The target was a glycosyltransferase family 4 protein from Kingella kingae.

Target sequence: MGNFQAVKNFPLTIELAKSLPSVQFYLVGSGELEQELKTAAKDVANITFVPFTPYIGSVFKQVDVQILPSHSEGLSMVILEGYQYDVPILAHAVGGIPEIVEHGKTGYLIEHNQMENYRVYLLELSKQPAQLAKLKQSTALYWQQRDFSGKRMAQEYVQLYKKLL

The starting design, a 71-residue minibinder: MENLEILRELKDIYRRAPDNESLKQKIIRLLRFLLRMWKREGDMETIESAMDFVREDFPEQEDEFEEVLAQ

Computed backbone of the complex, before any changes:
């Protein structure tokens, strides 16, 4: 079983990995803090650092669950990208995240951003492959059936990007 | 907003910000996500136009976009 992590809140993620030695964690870096990530993960056996890749889909094909323990977020593209690969999400329930995560169907919303609240879910999923498979299937069905389409999200991103000109 | 209109807006933004590499990468990432959606919808006209954009403006990314289409 593998795990995919967006590049945020590495101290929490590293603590989580240490507490779950039977679970493989992938930390995907973009180049900023990259060396700090490698140093912090150097002695943790169940962490694999994945450097930046333009082929993010190859990473998503290998992982079972995405974790986003961010302190703040706008609308996160990485969650939507994971859904396209049937990857459910454990995410801190802040900002726009509750708008795109359906608790119990596409993942879990974490109200208090503490390591233990992620650990409970990951431990349960790691010990129950049938439950993990059901969550992945639910994620795929929810995303395929949802009238809340990528078209609306695309329109919002287009307007945001116009402001950055 | 129709799919072709979304694509046109993204092309316009991309071409008007030649020195903003961060914004250009955000646009490429969004386009790759949308291509997968447009494939699921069967919107071949938009896909063809999107691939023209890729080949003209960021051809180094073409392999990744072709992989999305090769499902």
């Amino acid at each position: 079983m593998g795990n995919f992590q967006a590049v945020k809140n590495f101290p929490l993620t590293i603590e989580l990995a240490k507490s779950l030695p039977s679970v493989q964690f992938y930390l995907v870096g973009s180049g900023e803090l990259e060396q700090e990530l490698k140093t912090a993960a150097k002695d943790v056996a169940n962490i694999t650092f994945v450097p930046f890749t333009p082929y993010i889909g190859s990473v998503f094909k290998q992982v079972d669950v995405q974790i986003l323990p961010s302190h703040s977020e706008g609308l996160s593209m990485v969650i939507l990208e994971g859904y396209q690969y049937d990857v459910p999400i454990l995410a801190h329930a802040v900002g726009g995240i509750p708008e795109i995560v359906e608790h119990g169907k596409t993942g879990y919303l974490i109200e208090h951003n503490q390591m233990e609240n992620y650990r409970v879910y990951l431990l349960e999923l790691s010990k129950q492959p049938a439950q993990l498979a059901k969550l992945k299937q639910s994620t795929a069905l929810y995303w395929q059936q949802r009238d809340f389409s990528g078209k609306r999200m695309a329109q919002e991103y287009v307007q945001l990007y116009k402001k950055l000109l | 907003m129709e799919n072709l209109e979304i694509l046109r807006e993204l092309k316009d933004i991309y071409r008007r910000a030649p020195d903003n590499e961060s914004l250009k990468q955000k646009i490429i990432r969004l386009l790759r996500f949308l291509l997968r959606m447009w494939k699921r919808e069967g919107d071949m006209e938009t896909i063809e136009s999107a691939m023209d954009f890729v080949r003209e403006d960021f051809p180094e990314q073409e392999d990744e976009f072709e992989e999305v289409l090769a499902q």

The target's site included a largely nonpolar stretch from Ala154 to Leu165, a mixed patch around Met77, Glu81, Gln84 and Trp143, and a loop carrying Phe52, Pro54 and Tyr55. Binder helices 1 and 2 met the first two regions, and helix 4 met the loop. All structures and binding effects described here were computed, not measured.

## Mutant 1: E64V, Q71D

E64V with Q71D scored above the starting design and became the running best. Binder Val64 lay against target Pro54 and Tyr55, as glutamate had, but without a charge beside their rings. Binder Asp71 formed a salt bridge with target Lys61, where glutamine had lacked a stable partner, and binder Arg32 paired with target Glu81. Either edit could have helped.

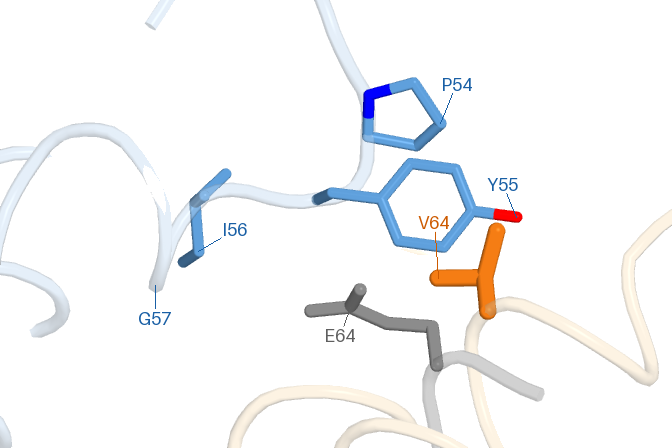
E64V beside target Pro54 and Tyr55, with the old side chain gray, the new one orange and target residues blue. These views use one predicted model apiece and draw its polar contacts as dashes; the discussion ignores those that don't recur across predictions.

## Mutant 2: I13Y, F33V

I13Y with F33V ranked far worse than the running best. The binder could not be placed reliably, so its new contacts were unknown. Tyrosine may have crowded binder Ile13's spot among target Tyr161, Lys162 and Leu165, or valine may have underfilled binder Phe33's spot beside target Leu80.

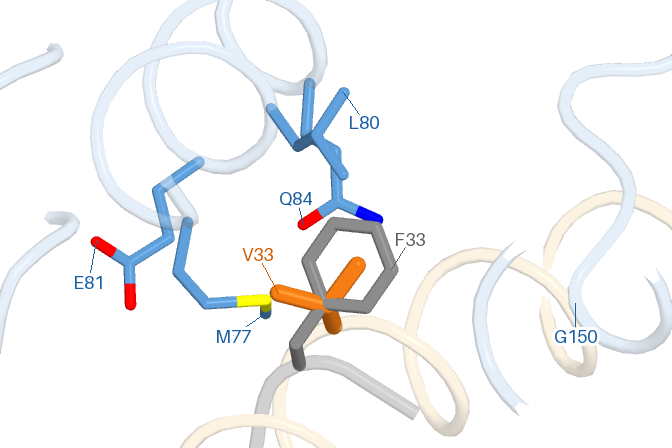
F33V near target Met77, Leu80, Glu81 and Gln84.

## Mutant 3: L23N, D71E

L23N and D71E scored about level with the running best and were not kept. Binder Asn23 lost leucine's contacts with target Tyr161 and Leu164, while binder Glu71 traded the salt bridge for a hydrogen bond to target Tyr85. The effects may have been small or offsetting.

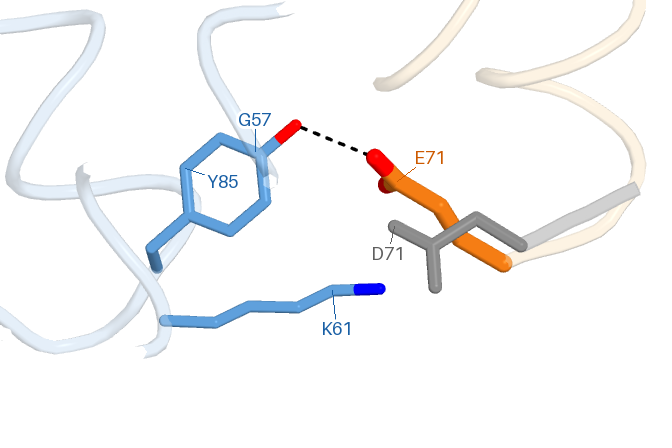
D71E near target Lys61 and Tyr85.

## Mutant 4: L30R, R36L

With L30R and R36L, the design scored far below the running best, and no trustworthy complex emerged. Binder Leu30 had sat among target Met77, Tyr157 and Tyr161, probably a costly place to bury a charge. Binder Arg36's contacts with target Gln84 and Tyr85 were also at stake.

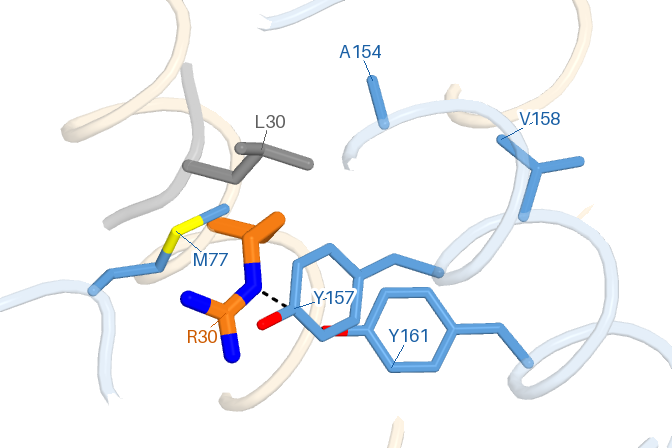
L30R among target Met77, Tyr157 and Tyr161.

## Mutant 5: R32L, E67S

R32L with E67S ranked better, and both were carried forward. Binder Leu32 gave up arginine's salt bridge to target Glu81 and settled against target Tyr55, which binder position 67 no longer reached. Binder Gln25, Ile28 and Arg29 gained contacts with the same target loop, suggesting that covering its rings outweighed the lost charge pair.

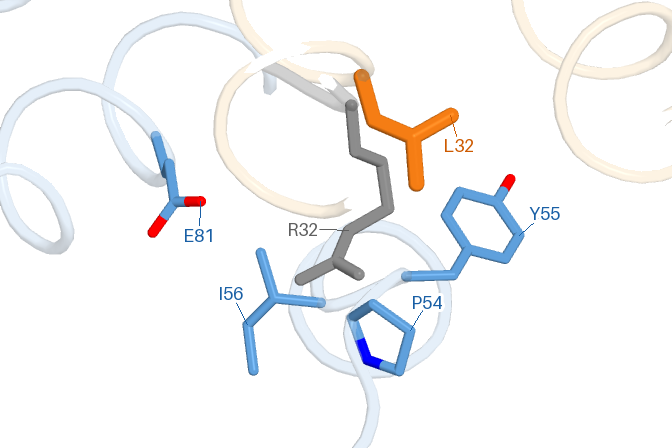
R32L near target Pro54, Tyr55 and Glu81.

## Mutant 6: L32Y, F33K

The L32Y and F33K mutant ranked far worse. Binder Tyr32 still covered target Tyr55, but binder Lys33 only grazed the patch where phenylalanine had met target Leu80, Gln84 and Trp143. Binder Arg29 also lost its salt bridge to target Glu81. Replacing a ring with a flexible, charged chain seemed the likelier cause.

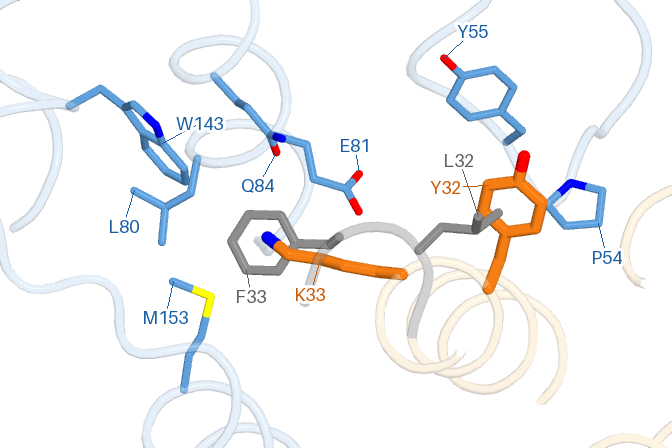
F33K and L32Y with target Tyr55, Glu81, Gln84 and Trp143.

## Mutant 7: E2T, I27V

E2T and I27V scored above the running best and were kept. Binder Thr2 brushed target Lys151, binder Val27 touched target Tyr161 less than isoleucine had, and the backbone of binder Met1 gained a hydrogen bond to target Gln155. These small shifts did not clearly explain the gain.

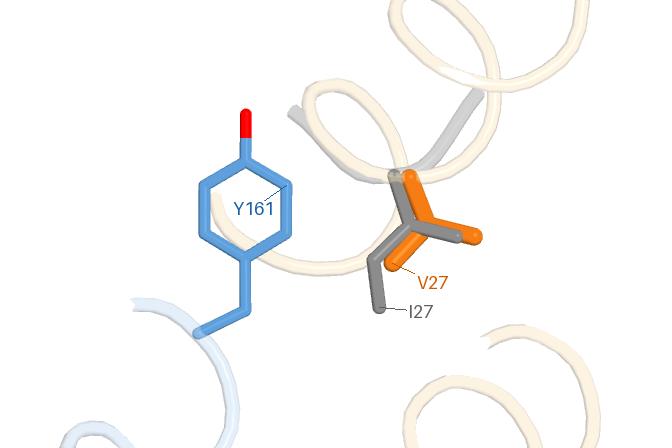
I27V beside target Tyr161.

## Mutant 8: E66R, S67M

E66R plus S67M ranked worse. Binder position 66 stayed off the target, and binder Met67 gained contact with target Tyr55. However, binder Ile28 and Arg29 lost target Pro54, so the longer side chain may have unsettled the fit against the loop.

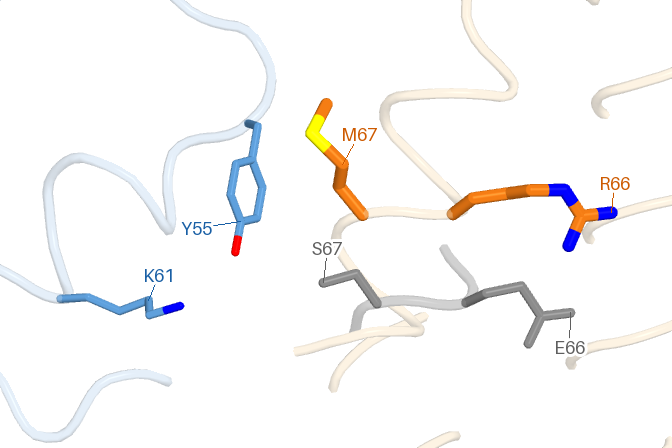
S67M and E66R with target Tyr55 and Lys61.

## Mutant 9: L23R, Q61H

Together, L23R and Q61H scored far below the running best. Binder Leu23 had touched target Tyr161, Leu164 and Leu165; arginine retained only the last. Binder His61 kept glutamine's hydrogen bond to target Tyr55 but not its packing. Since the L23N mutant had held level, arginine's charge and bulk, or the histidine, seemed likelier causes than simply losing leucine.

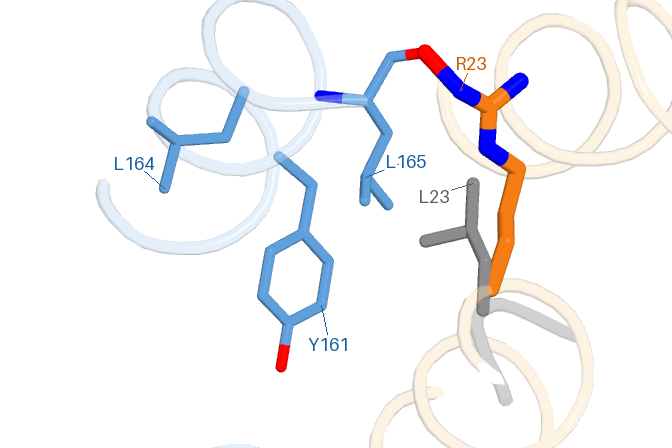
L23R near target Tyr161, Leu164 and Leu165.

## Mutant 10: L10M, R29L

L10M with R29L ranked far worse. Binder Met10 made only faint contact with target Val158, where leucine had rested. Binder Leu29 retained target Pro54 but lost target Phe52, Ile56 and the Glu81 salt bridge, presumably because it lacked arginine's reach and charge.

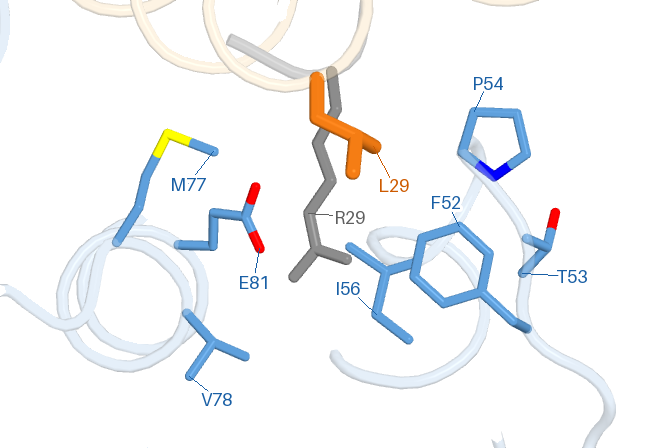
R29L among target Phe52, Pro54, Ile56 and Glu81.

## Mutant 11: L32K, R40T

After L32K and R40T, the design scored below the running best. Binder Lys32 exchanged leucine's contact with target Tyr55 for a hydrogen bond to the backbone of target Pro54. Binder Thr40, apparently too short, lost arginine's packing and hydrogen bond with target Trp143.

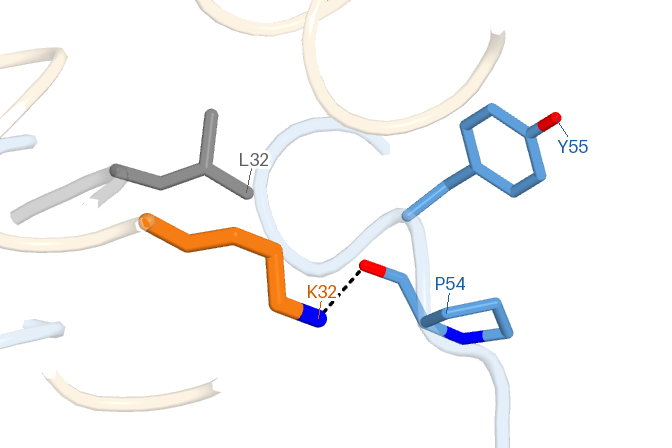
L32K beside target Pro54 and Tyr55.

## Mutant 12: R29W, R40M

Pairing R29W with R40M gave a mutant that ranked far worse. Binder Trp29 still met target Phe52 and Pro54, but a hydrogen bond replaced the salt bridge to target Glu81. Binder Met40 touched target Trp143 without bonding to its backbone. Bulk apparently could not substitute for one or both arginines.

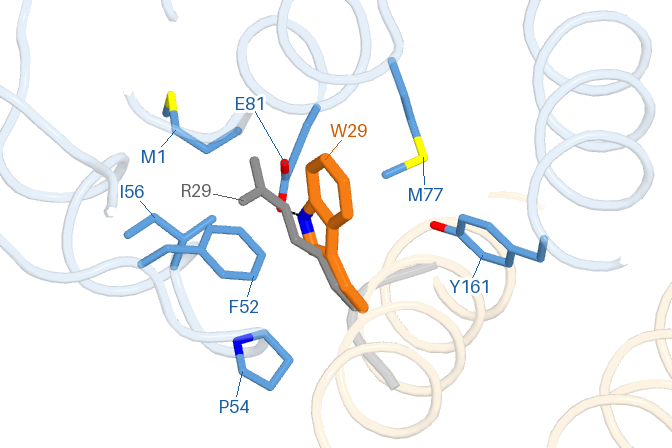
R29W among target Phe52, Pro54, Met77 and Glu81.

## Mutant 13: I13G, I28M

I13G and I28M scored far below the running best. Binder Met28 preserved the contact with target Pro54, but binder Gly13 lost target Tyr161 and Lys162 and scarcely reached target Leu165. Glycine probably left a gap and may have loosened helix 1. Binder Glu41 also came near the like-charged target Asp147.

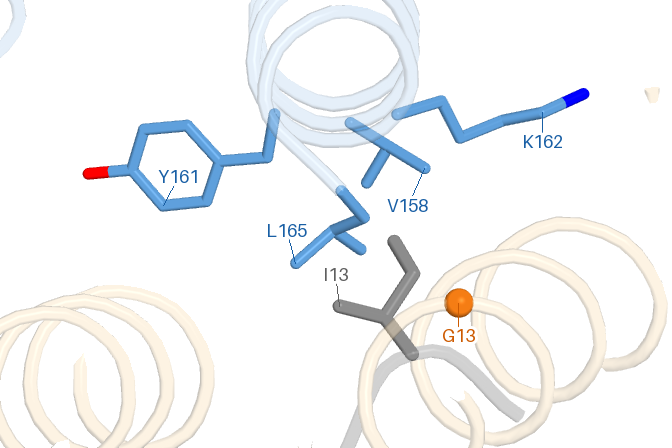
I13G near target Tyr161, Lys162 and Leu165.

## Mutant 14: I6L, F33W

The mutant carrying I6L and F33W ranked worse. Binder Leu6 swapped target Lys151 for Ala154, and binder Met1 lost its hydrogen bond to target Gln155. Binder Trp33 added hydrogen bonds to target Leu80 and Gln84, yet binder Ile28 and Arg29 left target Pro54. Local gains may have cost fit elsewhere.

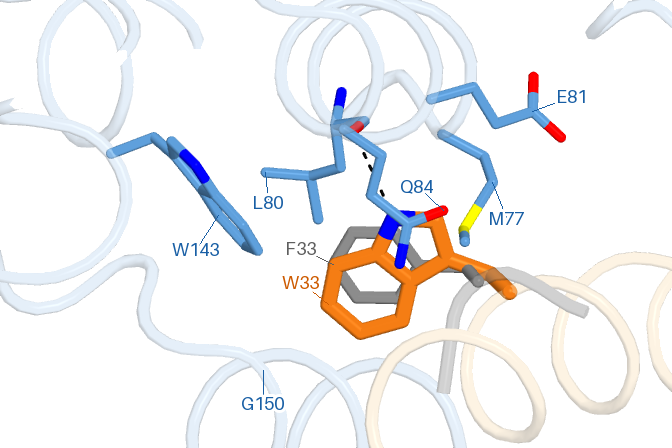
F33W among target Met77, Leu80, Gln84 and Trp143.

## Mutant 15: L10M, L34F

L10M with L34F scored far below the running best. Binder Met10 again only skimmed target Val158. Binder Phe34 extended beyond target Ala154 to Gln155, perhaps displacing binder Met1, which lost its hydrogen bonds to target Lys151 and Gln155.

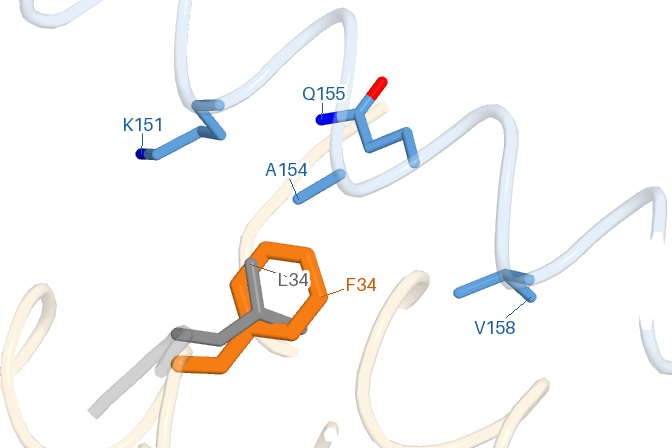
L34F near target Lys151, Ala154 and Gln155.

## Mutant 16: I13L, L30V

With I13L and L30V, the design ranked worse. Binder Leu13 kept isoleucine's partners and added target Val158, whereas the shorter binder Val30 lost target Ala154. Underfilling at position 30 was a plausible cause, though it was not tested alone.

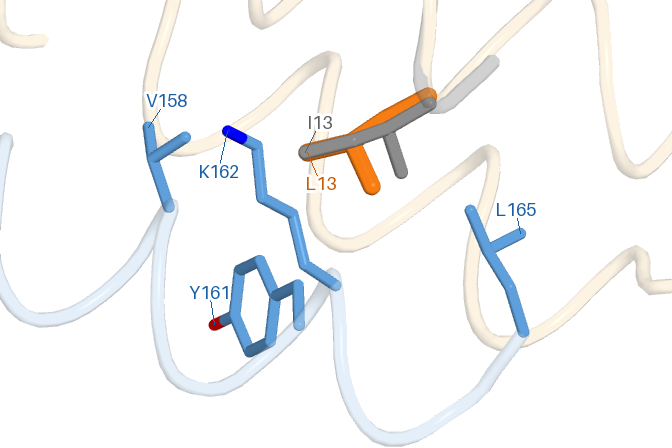
I13L among target Val158, Tyr161, Lys162 and Leu165.

## Mutant 17: F33Y, R36N

F33Y and R36N ranked far worse. Binder Tyr33 hydrogen-bonded to the backbone of target Ser149 but lost target Gly150, and binder Asn36 held target Gln84 while losing target Tyr85. Burying a hydroxyl or giving up arginine's reach may have outweighed the new bond.

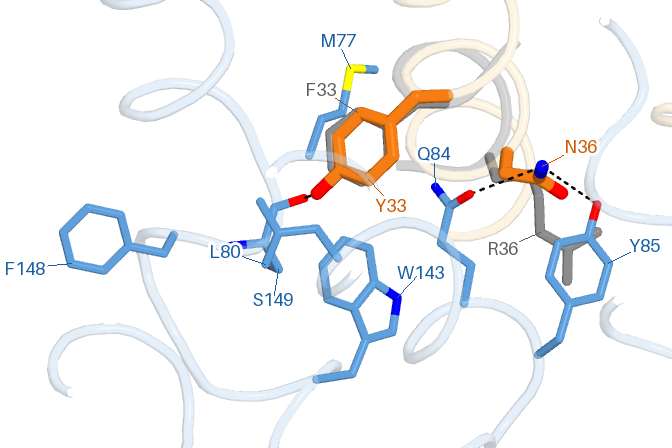
F33Y and R36N with target Gln84, Tyr85, Trp143 and Ser149.

## The overall best and its lessons

Mutant 7 was the overall best. It carried E2T, I27V, R32L, E64V, E67S and Q71D, ranked far better than the start, and had a confidently predicted interface.

Final sequence: MTNLEILRELKDIYRRAPDNESLKQKVIRLLLFLLRMWKREGDMETIESAMDFVREDFPEQEDVFESVLAD

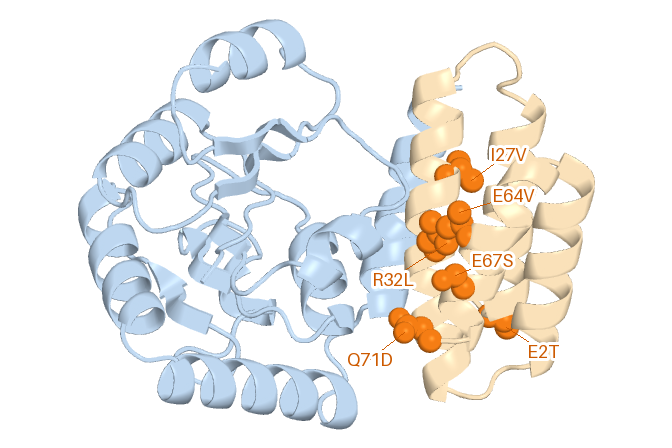
The final complex, with the target pale blue, the binder pale orange and side chains that differ from the start as orange spheres.

Because edits came in pairs, preferences at single positions remained inferences. The predictions favored a closely fitted nonpolar face on the binder: Leu10 and Ile13 along target Val158 to Leu165, Leu30 between target Met77 and Tyr161, Leu34 on target Ala154, and Phe33 beside target Leu80 and Trp143. Around it they favored long, charged binder side chains, with Arg29 pairing with target Glu81, Arg36 reaching target Gln84 and Tyr85, and Arg40 bonding to target Trp143. Gains came with aliphatic binder residues at 32 and 64 against target Tyr55, and an acidic residue at 71 near target Lys61.

The predictions argued against positive charge at binder positions 23, 30, 32 and 33, against resizing 13, 30, 33 or 34, against methionine at 10, and against replacing the arginines at 29, 36 and 40. They favored preserving the existing packing, including against the target's Phe52 to Tyr55 loop, over adding hydrogen bonds at its expense.